User: A leucine on a target helix sits in the middle of the site my 78-residue minibinder is designed to cover. The target is a DUF2789 domain-containing protein from Gammaproteobacteria.

Target: MDTSTHNLHMLFCQLGLADEAGQINAFIELHRPLPSNINLAEANFWNKAQAAFLSEAIANDSDWCESVDKLDCLLRAP

Starting binder: MRILVFDPYNAGYKKEYNASSAEEVVDILIREYEKDYIVVAYRLSEDLYVVDLFPKGTEDPSRYNYEYDAIYIVMIID

This is the structural model for those sequences.
């Protein structure tokens, strides 16, 4: 099974967000930088369902972990 | 130039404009919503503007207040 099917595009789709490459980059620029003391799922810009999905994906070491880690890194990058 | 307006939290919402500048499209959005909302617009980068719609009565309608009803990204796509 190729874990690339859980890429960043599919993560945004799962979260109900605009998911084309330029739109994903715009979302990241909108919310960056996420402070180092704020966990990804605790960011203010998620609704309850999105925060819960991210929390569960991280806690359960799910197939989404790679794309969630990538999003986390992108939101914290300078 | 070609300018895309999309809602990062609503994948089905996209509008494309052909306009002289992104600021022209930002102004269109401000005029459309200012009667019903507190509208905050700002430039995020050279090609990217954000228009936030806050409920009337919002005390701190700023980029860091996530109590908005809607956000529109205005993106140059030429």
């Amino acid at each position: 099974m190729d874990t690339s099917t859980h890429n960043l595009h599919m993560l945004f789709c799962q979260l109900g967000l605009a998911d084309e490459a330029g739109q994903i980059n715009a979302f990241i620029e909108l919310h960056r930088p996420l402070p180092s003391n704020i966990n990804l799922a605790e960011a203010n810009f998620w609704n309850k369902a999105q925060a819960a999905f991210l929390s569960e994906a991280i806690a359960n070491d799910s197939d989404w972990c790679e794309s969630v880690d990538k999003l986390d890194c992108l939101l914290r990058a300078p | 130039m070609r300018i895309l307006v999309f809602d990062p939290y609503n994948a089905g919402y996209k509008k494309e404009y052909n306009a002289s500048s992104a600021e022209e499209v930002v102004d269109i959005l401000i005029r459309e919503y200012e009667k019903d909302y507190i509208v905050v617009a700002y430039r995020l980068s050279e090609d990217l503007y954000v228009v936030d719609l806050f409920p009337k009565g919002t005390e701190d309608p700023s980029r860091y207040n996530y109590e908005y009803d809607a956000i529109y990204i205005v993106m140059i796509i030429d």

Model: That is the target's Leu30. All structures and binding outcomes here are computed predictions, not measurements. Each mutant carries a replacement in the binder and is compared with the parent, the best design so far.

User: Tell me whether L44F leaves binding better or worse.

Model: Worse, by prediction. On the binder's third strand, phenylalanine lies against target Glu29 and Leu30, as leucine does. But binder Leu48 loses Glu29, and binder Arg63 and Ile71 lose Leu30, suggesting that the ring crowds its neighbours.

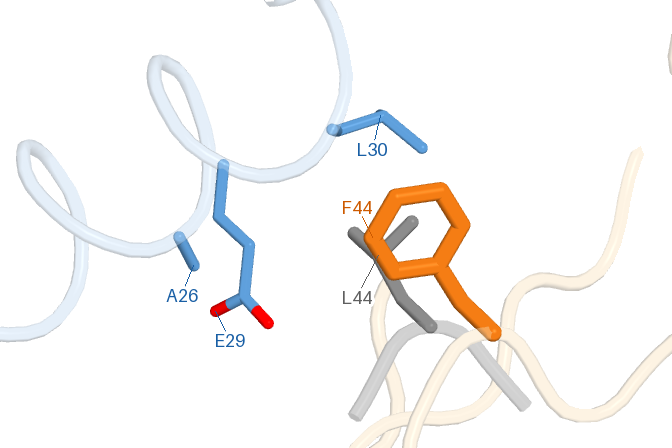
L44F beside target Ala26, Glu29 and Leu30, with the old side chain gray, the new one orange and target residues blue. Throughout, dashed lines are the polar contacts of just the one model drawn; some don't hold up in repeat predictions, and the text doesn't count them.

User: If we introduce Y66A, should we expect improvement?

Model: No, expect a decline. The binder's loop residue Tyr66 rests against target Asn44 and Phe45. Alanine, probably too short to reach, keeps no lasting contact, and the binder shifts position.

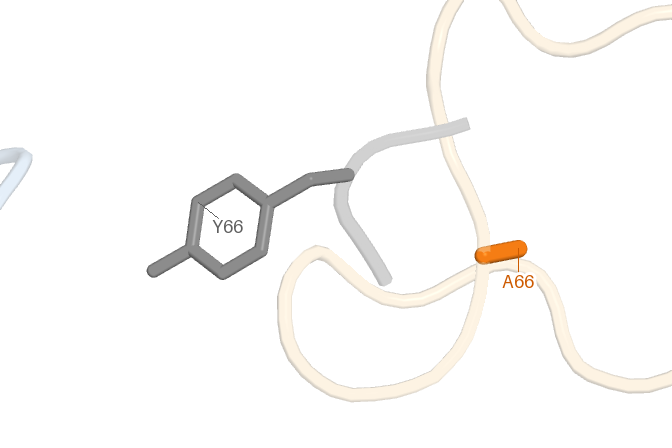
Y66A, with the old binder laid onto the new pose.

User: Should I expect Y66K to boost binding?

Model: Yes, a boost is predicted, and this mutant becomes the parent. The contacts don't explain why: lysine only grazes target Leu30 and Asn44, and binder Arg63 loses its hydrogen bond to the Leu30 backbone.

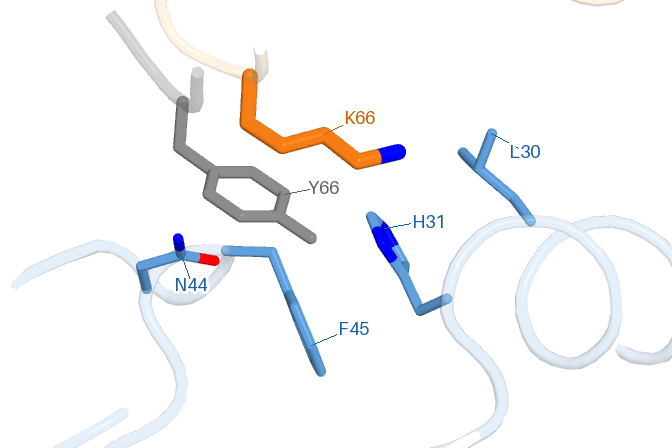
Y66K beside target Leu30, His31, Asn44 and Phe45.

User: Is Y9F expected to enhance or reduce affinity?

Model: It is expected to reduce it. In this binder loop, phenylalanine preserves the packing against target Leu17 and Phe27 but cannot hydrogen-bond to target His31. The tyrosine hydroxyl therefore seems to contribute.

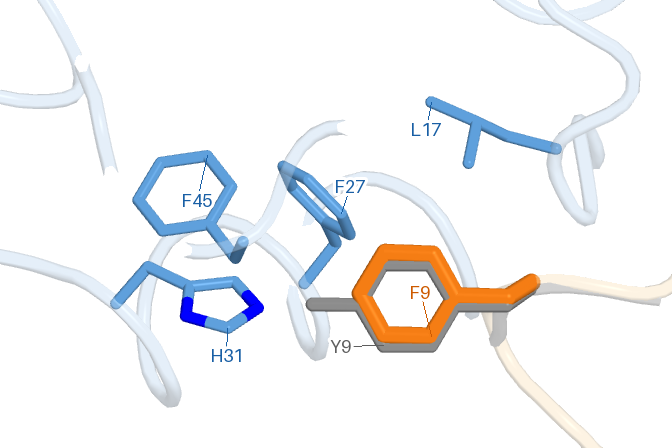
Y9F beside target Leu17, Phe27, His31 and Phe45.

User: Does F6A leave binding better or worse than the parent's?

Model: Far worse, in the prediction. From the binder's first strand, Phe6 covers target Ala18 and Gln23. With alanine, the binder cannot be placed reliably, which suggests that the ring's broad nonpolar surface is an anchor.

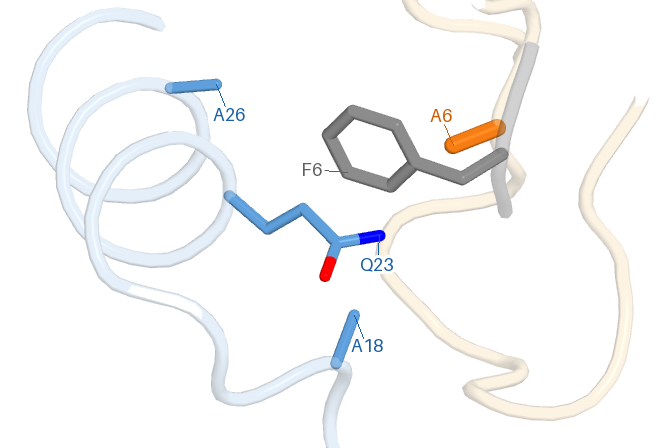
F6A beside target Ala18, Gln23 and Ala26.

User: Would P8A be expected to improve the binder?

Model: No, expect a steep decline. Either residue in this binder loop makes a backbone hydrogen bond with the backbone of target Ala18, so the contacts offer no explanation. Proline's rigidity may hold the loop in shape.

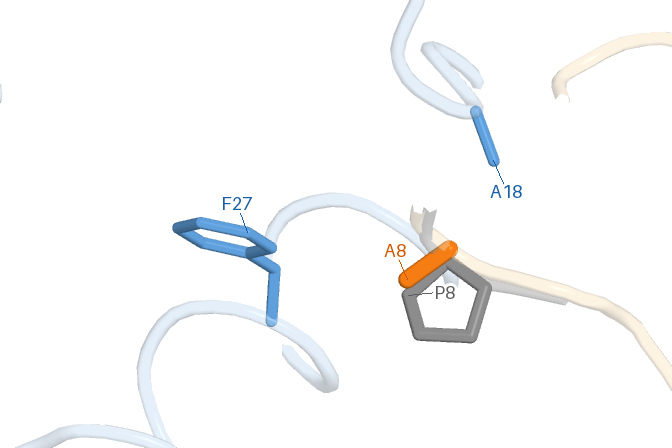
P8A beside target Ala18 and Phe27.

User: Is A11P likely to boost binding?

Model: Yes, a boost is predicted, and A11P joins Y66K in the parent. Alanine in this binder loop only brushes target Gly16, Leu17 and Ala18, whereas proline nestles against them. Hydrogen bonds also appear from binder Tyr9 to the target's Phe45 backbone and from binder Lys66 to target His31. Proline may both fill space and steady the loop.

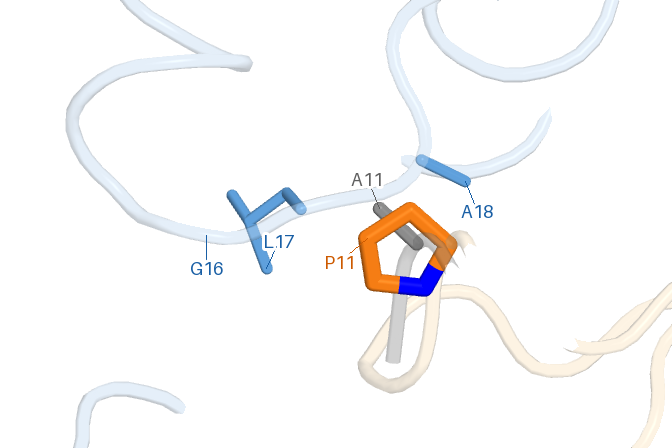
A11P beside target Gly16, Leu17 and Ala18.

User: Should P8Q be affinity-enhancing or affinity-reducing?

Model: It is expected to be strongly reducing. Glutamine keeps the backbone bond to target Ala18 and adds contact with target Phe27, but binder Lys66 and Ile73 lose target His31 and Ala26, respectively. As with alanine, the cost may lie in losing proline's constraint.

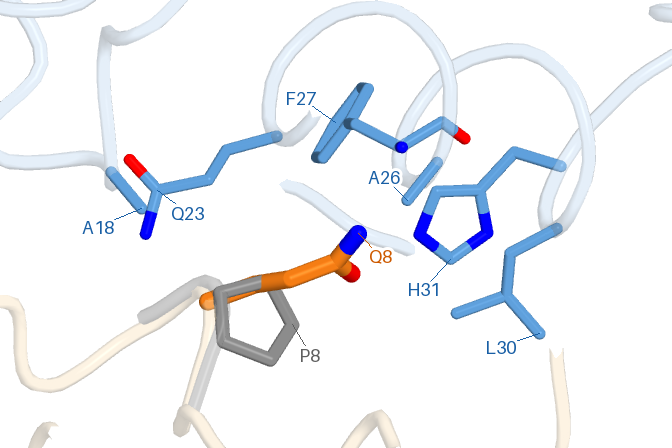
P8Q beside target Ala18, Phe27 and nearby helix residues.

User: Tell me whether I71W makes binding better or worse.

Model: Much worse, as modelled. Ile71, on the binder's fifth strand, sits against target Leu30, while the mutant has no dependable bound arrangement. Tryptophan is probably too bulky for that space.

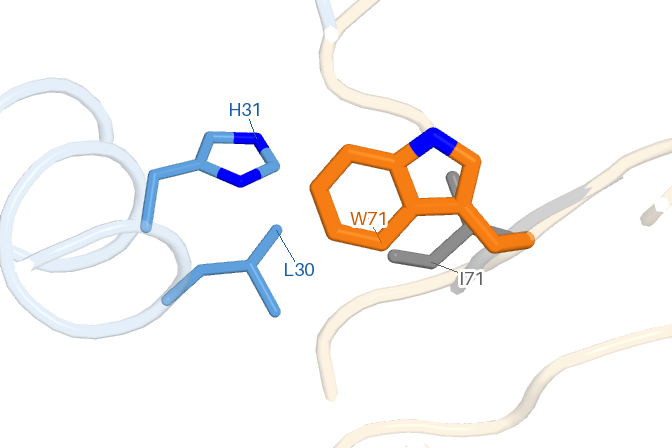
I71W laid onto the parent's pose, beside target Leu30 and His31.

User: If we introduce Y9D, should the binder improve?

Model: No, expect a large decline. Binder Tyr9 lies against target Leu17 and Phe27 and hydrogen-bonds to the target's His31 and Phe45 backbone. Aspartate yields no convincing complex, plausibly because it puts a short, charged group against nonpolar residues.

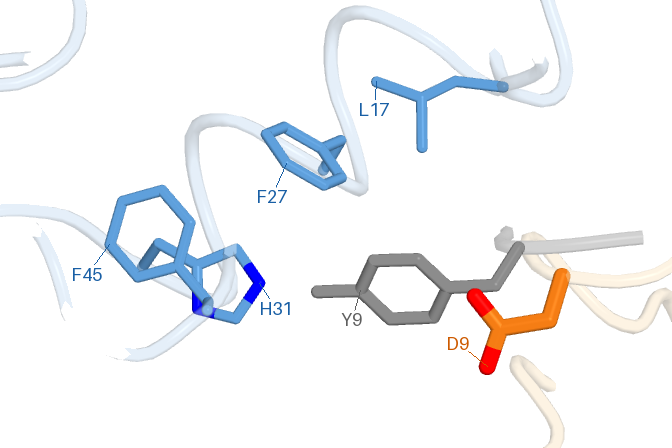
Y9D laid onto the parent's pose, beside target Leu17, Phe27, His31 and Phe45.

User: Should I expect a boost from Y68S?

Model: No, expect a sharp drop. The binder's loop residue Tyr68 only skims target His31, yet serine leaves the binder's placement uncertain. So faint a contact doesn't explain this; the ring may support the binder's own structure.

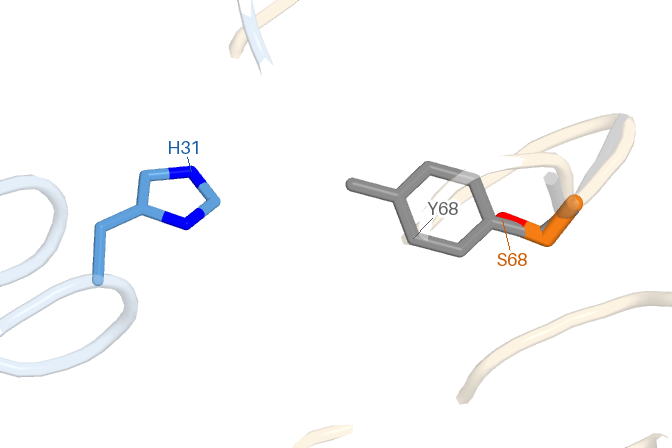
Y68S laid onto the parent's pose, beside target His31.

User: Is V50T expected to raise or lower affinity?

Model: It is expected to lower it. Val50, on the binder's fourth strand, presses against target Leu30, which threonine hardly meets. The two are similar in size, so the polar hydroxyl is the likely mismatch.

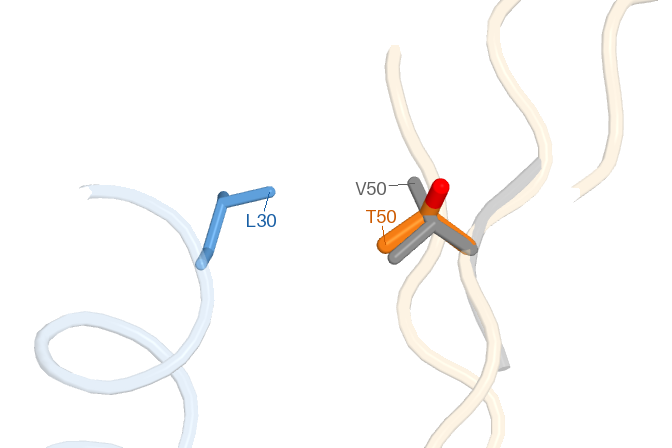
V50T beside target Leu30.

User: Is binding better or worse with D7T?

Model: The prediction is worse. Either residue on the binder's first strand makes only glancing contact with target Ala18. Elsewhere, binder Tyr9, Val50 and Lys66 lose target Phe45, Leu30 and His31, respectively, so the effect looks indirect.

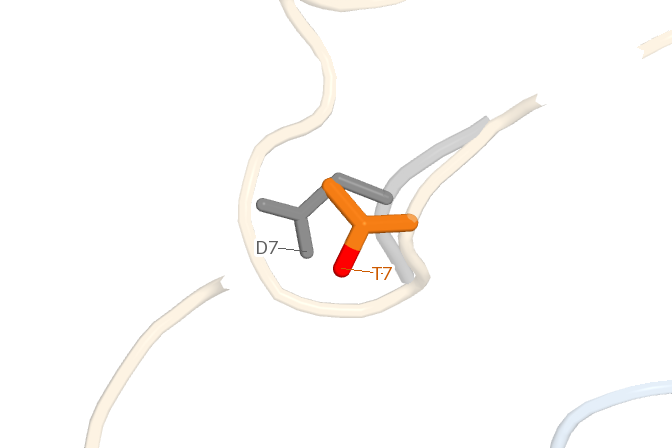
Close-up of D7T in the binder.

User: With Y9E, should we expect improvement?

Model: No, expect a severe decline. No trustworthy complex emerges once tyrosine's packing and hydrogen bonding are removed. Glutamate reaches farther than aspartate, but a carboxylate apparently cannot stand in for the ring against target Leu17 and Phe27.

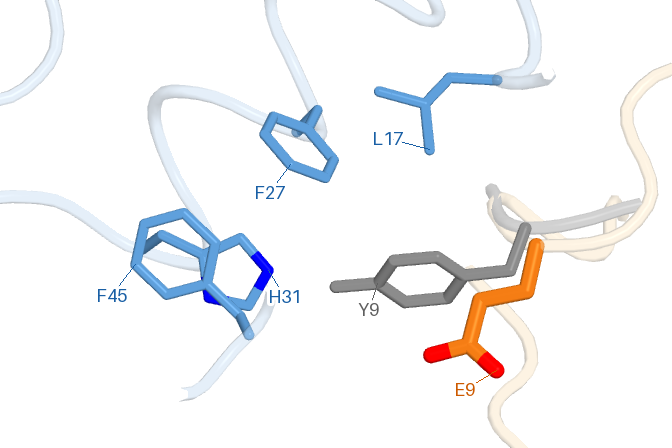
Y9E laid onto the parent's pose, beside target Leu17, Phe27, His31 and Phe45.

User: Should L48A boost binding?

Model: No, expect a decline. Leu48, on the binder's fourth strand, contacts target Ala26 and Glu29, and alanine seems too short to hold either. Binder Leu44 picks up Ala26, but binder Tyr9 and Lys66 lose their hydrogen bonds to target Phe45 and His31, respectively.

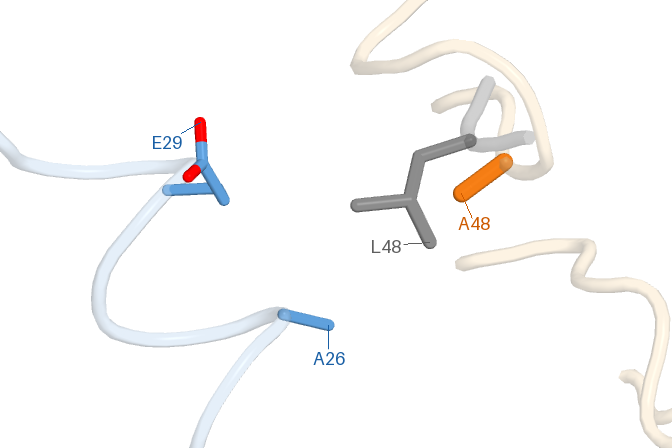
L48A beside target Ala26 and Glu29.

User: Is L48R expected to enhance or reduce affinity?

Model: Neither; predicted binding is about equal, so the parent keeps leucine. Arginine lies along target Asn25 and Ala26 and forms a salt bridge with target Glu29, which also gains a hydrogen bond from binder Ser45. These gains may merely offset the cost of restraining a flexible, charged side chain.

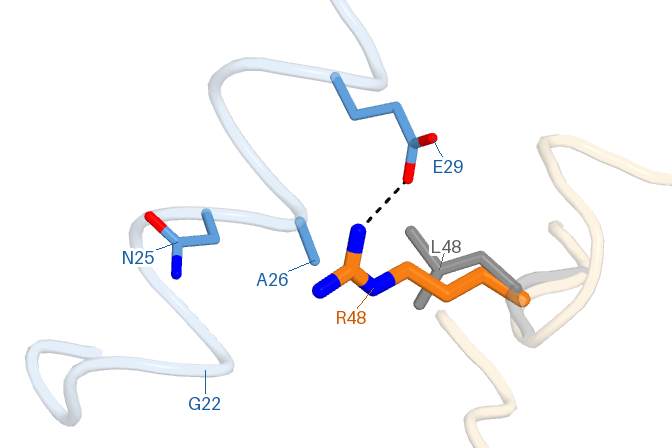
L48R beside target Gly22, Asn25, Ala26 and Glu29.

User: Tell me whether P11Q leaves binding better or worse.

Model: Worse, by prediction. Glutamine still meets target Gly16 and Leu17 and hydrogen-bonds to the target backbone at Cys13 and Leu17. However, the packing against target Ala18 goes, as does binder Lys66's bond to target His31. Proline's fit and stiffness seem to be worth more.

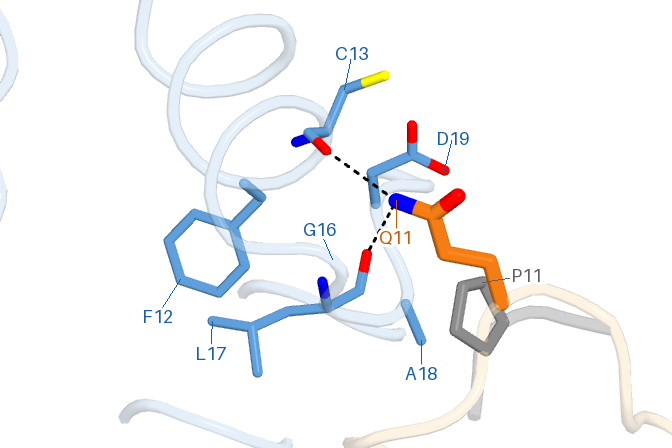
P11Q beside target Cys13, Gly16, Leu17 and Ala18.

User: Which design comes out best overall?

Model: The one carrying Y66K and A11P. It is predicted to bind far better than the starting design, and its interface is modelled with confidence.

Final binder: MRILVFDPYNPGYKKEYNASSAEEVVDILIREYEKDYIVVAYRLSEDLYVVDLFPKGTEDPSRYNKEYDAIYIVMIID

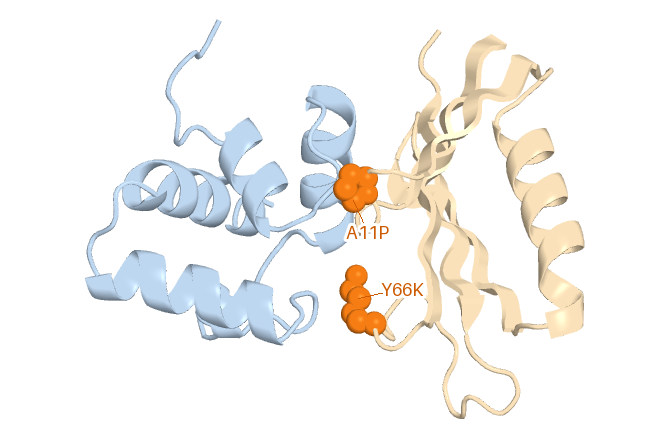
The final complex, with the target pale blue, the binder pale orange and the A11P and Y66K side chains as orange spheres.

User: What does this target want from a binder?

Model: The predictions favor a binder loop fitted closely to target Gly16, Leu17 and Ala18, with prolines at binder positions 8 and 11, probably for rigidity. Beside them, they favor the ring of binder Phe6 and both the ring and hydroxyl of binder Tyr9.

Around target Leu30, they favor medium-sized nonpolar side chains: binder Leu44, Val50 and Ile71. Binder position 48 appears to need enough length to reach target Ala26 and Glu29, which leucine or arginine provides. Lysine is preferred to tyrosine or alanine at binder position 66, near target His31 and Asn44. Binder Lys14 also forms a salt bridge with target Glu20, and binder Ile73 and Met75 meet target Ala26 and Gly22, though no mutant tests them.

In the binder, the predictions argue against bulky rings at 44 or 71, a polar group at 50, acids at 9 and alanine at 6 or 48. They also favor keeping binder Asp7 and Tyr68, even though these scarcely reach the target.